# Tuning a nanobody against a bacterial addiction module antidote protein

The target is an addiction module antidote protein from bacteria.

Target sequence: MRKRKFRTFDEFEVEYYKKHPEELKSYIEVALEEFQKDGDERAFLAAIAVAAKVRGGVSKLSKQTGLNRENLYRSFFKSDPRLSNFVKIINSLGISLRIA

Starting nanobody, numbered sequentially rather than by an antibody scheme: QVQLVESGGGLVQPGGSLRLSCAASGRNFNAHSINWVRQPPGKGLEWVSGIFAHSSETVYADSVEGRFTIIRDNDKKMVYLQMTSLKTEDTAVYYCAKDGNLEYILSRIRSSEGQGTQVTVSS

Computed backbone of the complex, before any changes:
């Protein structure tokens, strides 16, 4: 059997958060708090990518946002997304931003 | 920001045991999944094991399942990898990293957020 990096963990992570949506929400909330304090956008966007995997995957997100897979990959892993793309992504995932 | 430092590596004989430690500092440790990854000589990174933040549910790569145990102690901000029945194929530098995203883990390792700990399994 060919070993694949992180694929097994990703499978369990997705299954876990499908069963525990409040824990996914809490994870994203912590990631936002950390981003607000340290400016580490890659860590925050990685948390959003987990939500994308849980809530329908990249193919569904691509259809709903109109962003192709390369743009989604760049948004999650490579650089600052445009604010408009970020908003399309979180809206498609059902994530509401609110002022506390 | 969580900071992670690995320790506990060494030279062991095949069939031996070793326990790696991952010491965390900073805030929000309890909110993050923790993973062990390894880099065998001349190869890329391989994921080894992970432990979820809230449930402490564990997951293992097929190659180590039944031999390695990941444990977290949130009060001490520690994660351990208990390795038994070690094989020469387990020889690698071992890293701990927060969260399970591959690109994020690779980025953190490259930015020197952990130095890793060497495990050598040899007669």
């Amino acid at each position: 059997m060919r070993k694949r990096k992180f694929r097994t963990f990703d499978e369990f992570e997705v299954e876990y958060y499908k069963k525990h949506p409040e824990e996914l929400k809490s994870y994203i909330e912590v990631a936002l708090e950390e981003f607000q304090k340290d400016g580490d956008e890659r860590a925050f966007l990685a948390a959003i990518a987990v939500a994308a995997k849980v809530r329908g995957g990249v193919s569904k997100l691509s259809k709903q946002t109109g962003l192709n897979r390369e743009n989604l990959y760049r948004s999650f892993f490579k650089s600052d997304p445009r604010l408009s793309n970020f908003v399309k992504i979180i809206n498609s995932l059902g994530i509401s931003l609110r002022i506390a | 920001q969580v900071q992670l430092v690995e320790s506990g590596g060494g030279l062991v004989q095949p069939g031996g045991s070793l326990r790696l430690s991952c010491a965390a500092s900073g805030r929000n440790f309890n909110a993050h999944s923790i993973n062990w990854v390894r880099q065998p000589p001349g190869k890329g990174l391989e994921w080894v094991s992970g432990i979820f933040a809230h449930s402490s549910e564990t997951v293992y790569a097929d190659s180590v399942e039944g031999r390695f145990t990941i444990i977290r102690d949130n009060d001490k901000k520690m994660v351990y990898l208990q390795m038994t029945s070690l094989k020469t194929e387990d020889t690698a530098v071992y890293y701990c990293a927060k969260d399970g995203n591959l690109e994020y883990i690779l980025s953190r390792i490259r930015s020197s957020e952990g130095q890793g700990t060497q495990v050598t399994v040899s007669s």

Every structure and binding outcome here is a computed prediction, not a measurement.

## 1. What does F to Y at position 52 do?

The variant ranks lower than the starting design, our first running best. The binder's F52 rests against F9, F12, E13 and Y16 on a target helix. Tyrosine adds only a hydroxyl, which may be awkward to accommodate in this particular design, but the variant has no reliable pose to confirm that.

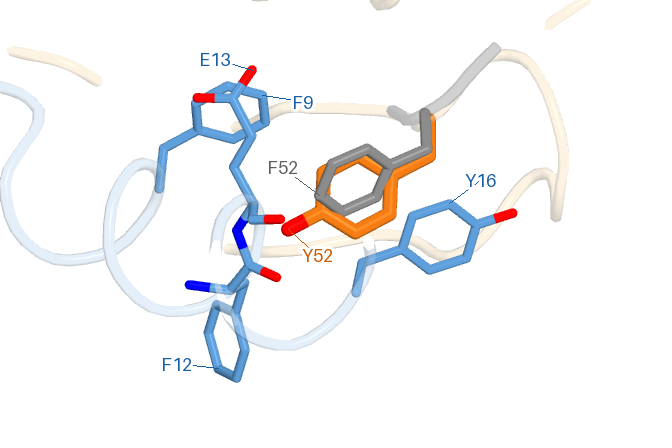
F to Y at position 52, overlaid on the earlier pose, with the old side chain gray, the new one orange and target F9, F12, E13 and Y16 blue. Here and below, any dashes link polar atoms that lie close in one sampled model; some don't hold up in repeat predictions, and the text doesn't count them.

## 2. How about F to N at position 52?

This edit is predicted to impair binding. Asparagine is small and polar, so it probably cannot cover the target's aromatic rings as phenylalanine does. Where it would settle is uncertain.

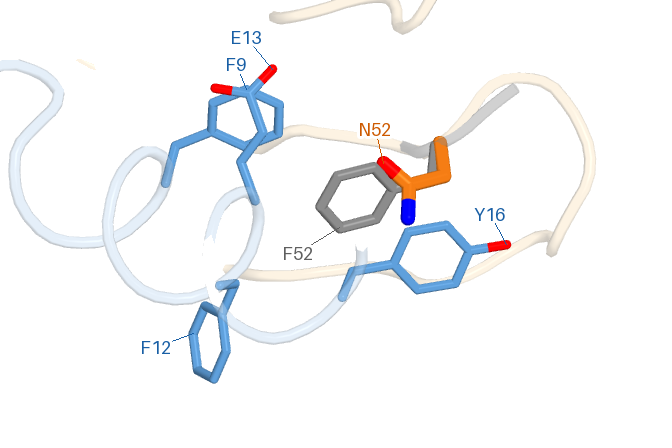
F to N at position 52, overlaid on the earlier pose beside target F9, F12, E13 and Y16.

## 3. What comes of N to F at position 35 with Y to K at position 104?

The modelled interface deteriorates. In the running best, the binder's N35 touches target F9, and its Y104 lies against target A43. A ring at 35 might crowd its neighbors, while lysine at 104 would bring charge to a nonpolar contact. The variant cannot be placed with confidence, and neither edit can be singled out.

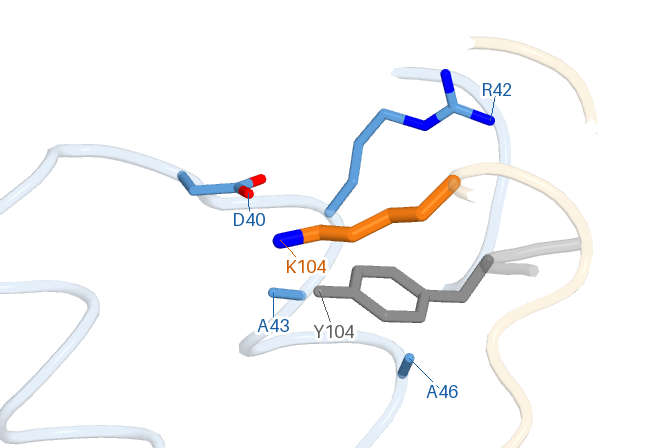
Y to K at position 104, overlaid on the earlier pose near target D40, R42, A43 and A46.

## 4. Does N to G at position 101 matter?

It is predicted to be deleterious. The binder's N101 leans on target A46, and glycine removes that side chain while loosening the backbone. Either effect could be costly in the starting design, though the new geometry is too uncertain to say.

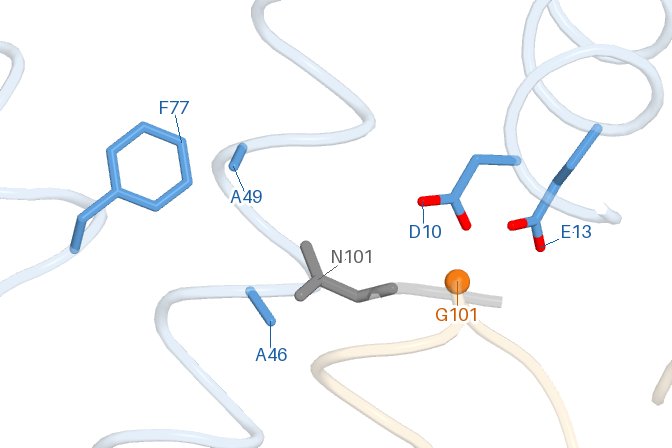
N to G at position 101, with target D10, E13, A46, A49 and F77.

## 5. What follows from E to R at position 57?

The modelled interaction gets weaker. The binder's E57 only grazes target Y16, and arginine has no dependable placement, so the contacts do not explain the result. The reversal of charge is one possible cause.

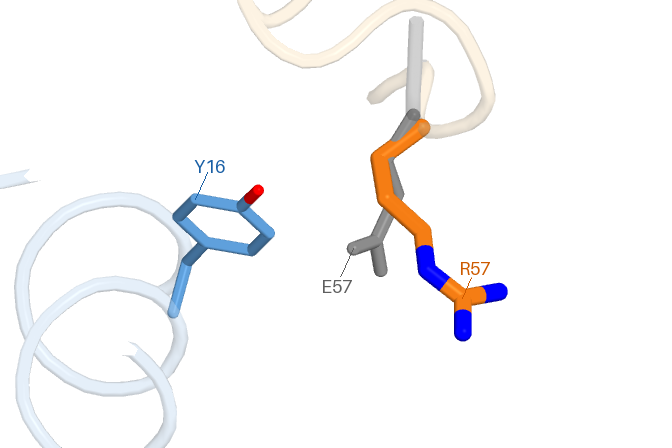
E to R at position 57, overlaid on the earlier pose next to target Y16.

## 6. How does N to K at position 28 fare?

It ranks lower than the running best. The binder's N28 sits against target V30 and hydrogen bonds to target E34. Lysine might seem a natural partner for glutamate, but the short amide may fit the spacing better. No trustworthy pose emerges to test that idea.

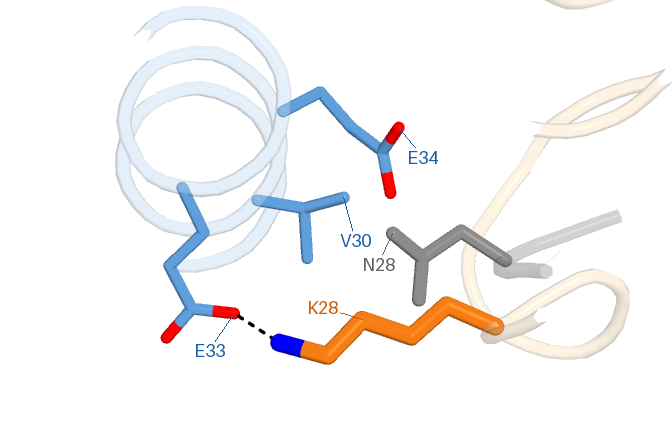
N to K at position 28, with target V30, E33 and E34.

## 7. What is the effect of R to Q at position 27?

The edit is predicted to impair binding. The binder's R27 forms a salt bridge with target E33 while lying against the like-charged target K37. Neutral glutamine would remove both the attraction and the repulsion. Its own contacts are unresolved, but the outcome suggests that the salt bridge matters more.

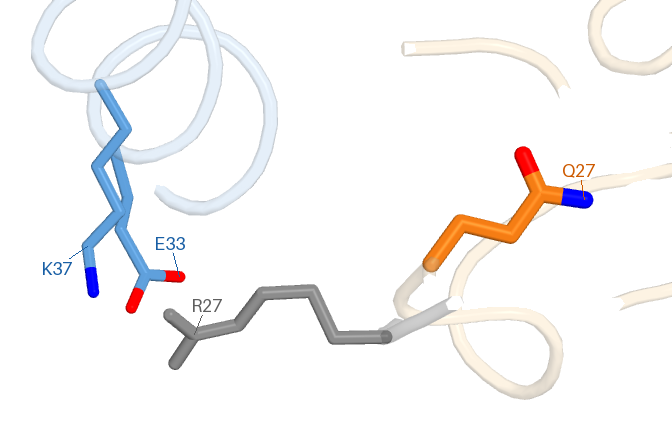
R to Q at position 27, overlaid on the earlier pose by target E33 and K37.

## 8. What about F to M at position 52 plus S to Y at position 55?

Together they rank lower. Methionine replaces the binder's flat ring at the target's aromatic patch, and tyrosine adds bulk where S55 only brushes target Y16 and E23. With the complex poorly defined, either lost packing or crowding could be responsible.

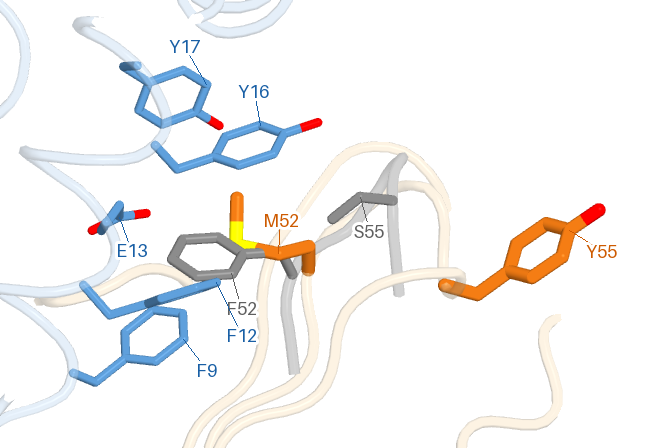
F to M at position 52 and S to Y at position 55, with target F9, F12, E13, Y16 and Y17.

## 9. How do G to L at position 50 and D to K at position 99 combine?

The pair is predicted to be deleterious. The binder's G50 is just within reach of target F9, as its D99 is of target Y27. Such faint contacts explain little, and the variant's pose is unreliable. Added bulk at 50 and reversed charge at 99 are both plausible causes.

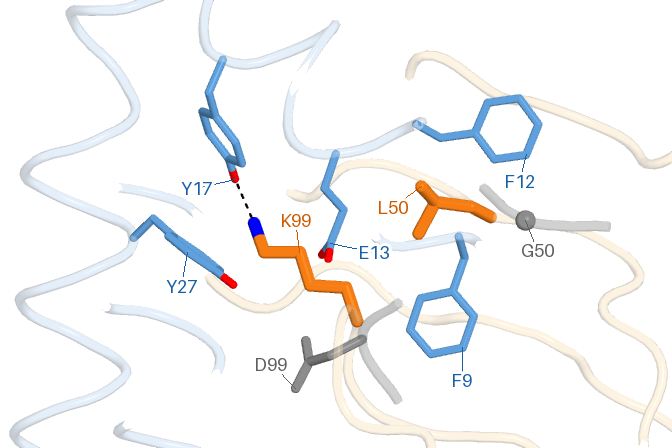
G to L at position 50 and D to K at position 99, with target F9, F12, E13, Y17 and Y27.

## 10. What happens with H to K at position 32 and V to W at position 59?

The modelled interface deteriorates, leaving the starting design as the running best. The binder's H32 hydrogen bonds to target E34, and its V59 nestles against target F9 and F12. Lysine may miss that bond, or tryptophan may be too large, but neither can be positioned reliably.

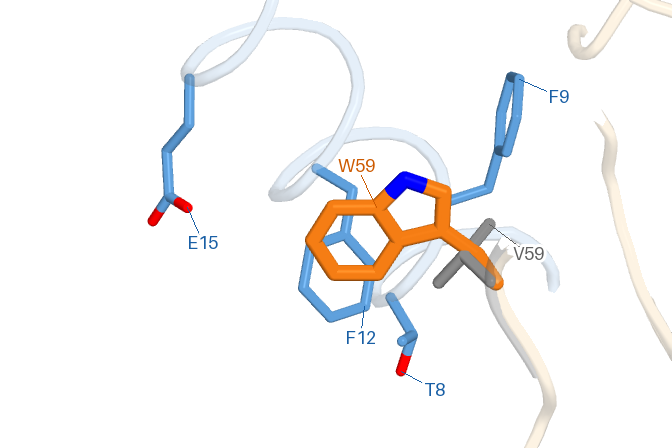
V to W at position 59, overlaid on the earlier pose near target T8, F9, F12 and E15.

## 11. How does H to K at position 54 fare?

The modelled interface improves, and this variant becomes the running best. Like histidine, the binder's K54 lies against target E23, but the contact now includes a backbone hydrogen bond. Elsewhere, binder N28 gains a hydrogen bond to target E33. No salt bridge appears at 54, so the benefit may come from a small shift in how the binder sits.

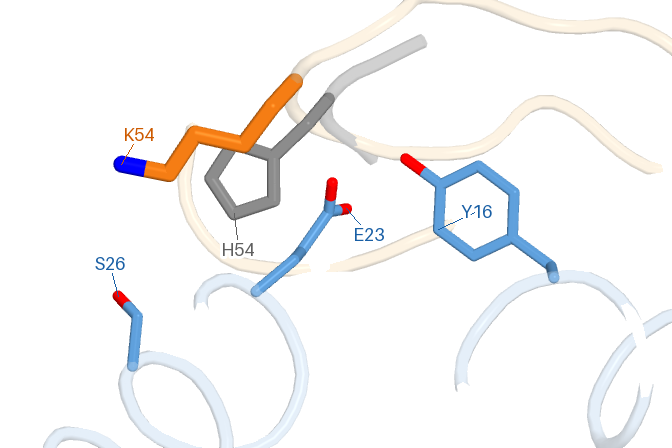
H to K at position 54, with target Y16, E23 and S26.

## 12. What comes of K to Y at position 54 with N to G at position 101?

This variant ranks higher, and both edits are carried forward. The binder's Y54 gives up the backbone hydrogen bond to target E23, but spreads across target E23 and S26 and hydrogen bonds to the serine. Binder N101 has only a glancing touch with target A46 and K53, whereas G101 makes a backbone hydrogen bond to target E13. Binder E103 also picks up a hydrogen bond to target Y73.

Glycine may let the loop approach more closely. It ranks lower alone in variant 4, however, so its effect may depend on context, and neither edit can take sole credit.

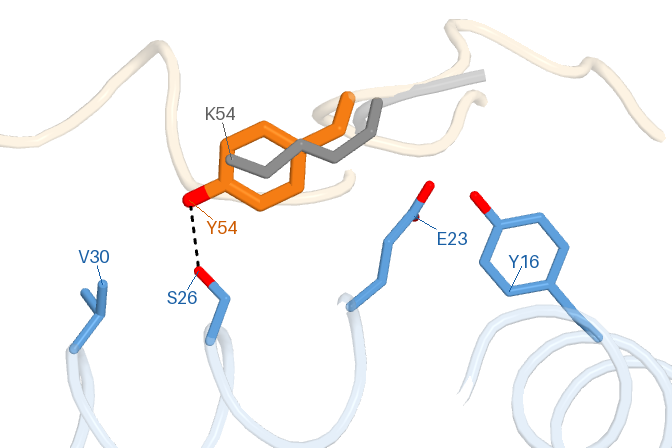
K to Y at position 54, with target Y16, E23, S26 and V30.

## 13. What does V to F at position 59 do?

The modelled interaction gets weaker. Valine and phenylalanine both touch target F12, so the contacts offer no clear reason. The ring finds no additional partner, and a compact side chain may simply fit better.

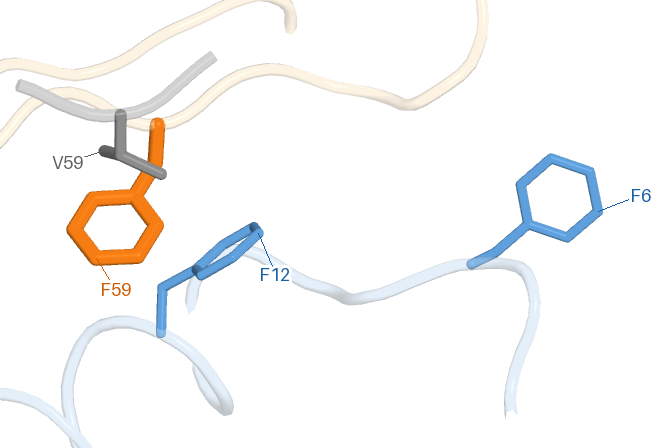
V to F at position 59, with target F6 and F12.

## 14. How does F to Y at position 52 behave in the current running best?

Here it is predicted to be roughly neutral, and phenylalanine stays. The binder's F52 now rests on target Y16, while tyrosine also reaches target Y17 without evident benefit. Since the same edit ranks lower in variant 1, the intervening edits may have made the hydroxyl easier to accommodate.

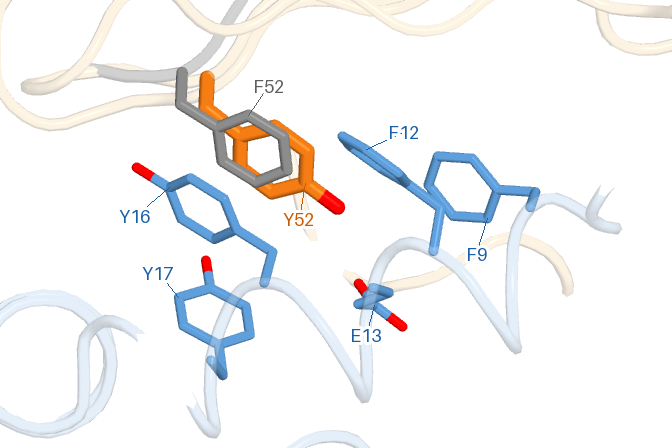
F to Y at position 52, with target F9, F12, E13, Y16 and Y17.

## 15. What is the effect of N to I at position 35?

The edit is predicted to improve binding and joins the running best. Both side chains contact target F9, but isoleucine offers the ring a hydrocarbon surface, probably a better match than a polar amide. Elsewhere, binder Q1 gains a hydrogen bond to target D38, and binder W47 comes to rest on target T8.

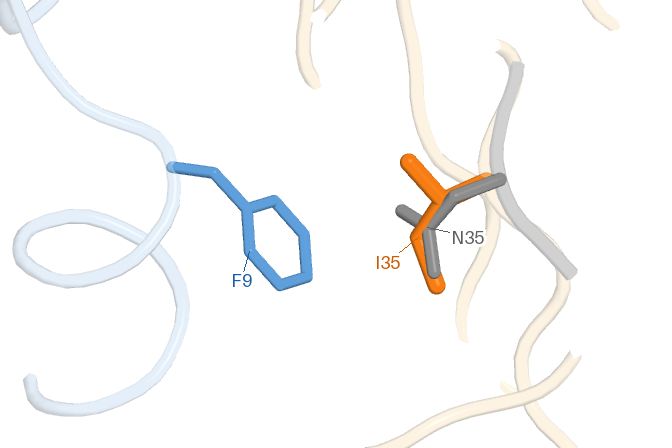
N to I at position 35, with target F9.

## 16. How about F to I at position 52?

The variant ranks lower. The binder's F52 contacts target E13 and Y16, and isoleucine extends this to target F9 and F12, while binder V59 reaches target F6. However, binder Q1 loses its hydrogen bond to target D38, binder W47 parts from target F12, and binder Y54 from target E23. The branched side chain may reseat the binder, gaining local contacts at the expense of the wider fit.

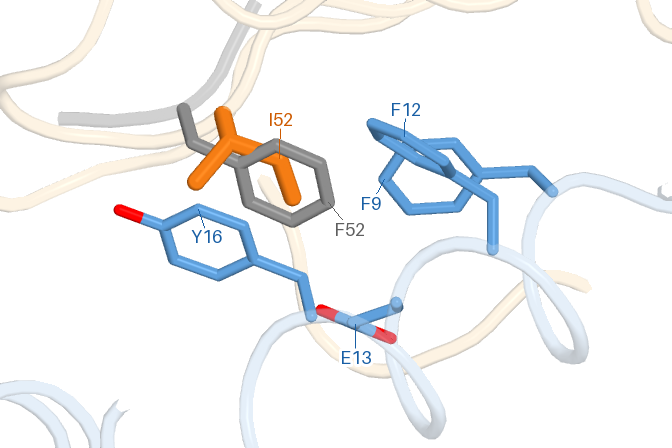
F to I at position 52, with target F9, F12, E13 and Y16.

## The overall best design

Variant 15 is the overall best, carrying N to I at position 35, H to Y at position 54 and N to G at position 101. It ranks far higher than the start, and its interface is predicted with moderate confidence.

Final sequence: QVQLVESGGGLVQPGGSLRLSCAASGRNFNAHSIIWVRQPPGKGLEWVSGIFAYSSETVYADSVEGRFTIIRDNDKKMVYLQMTSLKTEDTAVYYCAKDGGLEYILSRIRSSEGQGTQVTVSS

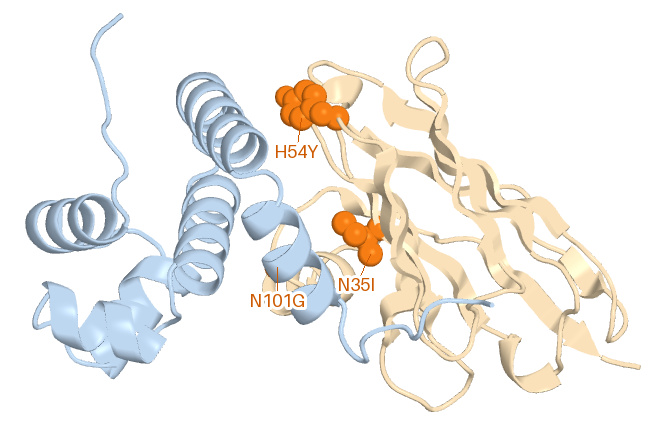
The whole final complex, with the target pale blue, the binder pale orange and the side chains that differ from the start as orange spheres.

## What this target wants from a binder

The predictions favor well-sized nonpolar side chains against the target helix bearing F9, F12 and Y16, which the binder covers with I35, W47, F52 and V59. Isoleucine is preferred to asparagine at 35, and valine to phenylalanine at 59. Position 52 does best with an aromatic ring: asparagine and isoleucine rank lower, and tyrosine at most matches phenylalanine.

Around target E33 and E34, the predictions favor charged and polar partners. The binder's R27 and K98 supply salt bridges, while its N28 and H32 supply hydrogen bonds. Binder E57 pairs with target K19 in the final model, which may help explain why arginine ranks lower there. Along another target helix, binder Y104 covers R42, A43 and A46.

The best design also combines a tyrosine at 54, lying across target E23 and S26, with a glycine at 101, although the evidence supports them only as a pair.

The predictions argue against removing the charge at binder position 27, reversing it at 57, or putting lysine at 28 merely because acidic residues are near. They also caution against judging an edit by its immediate neighbors, since a side chain can touch more of the target while the modelled interface as a whole deteriorates.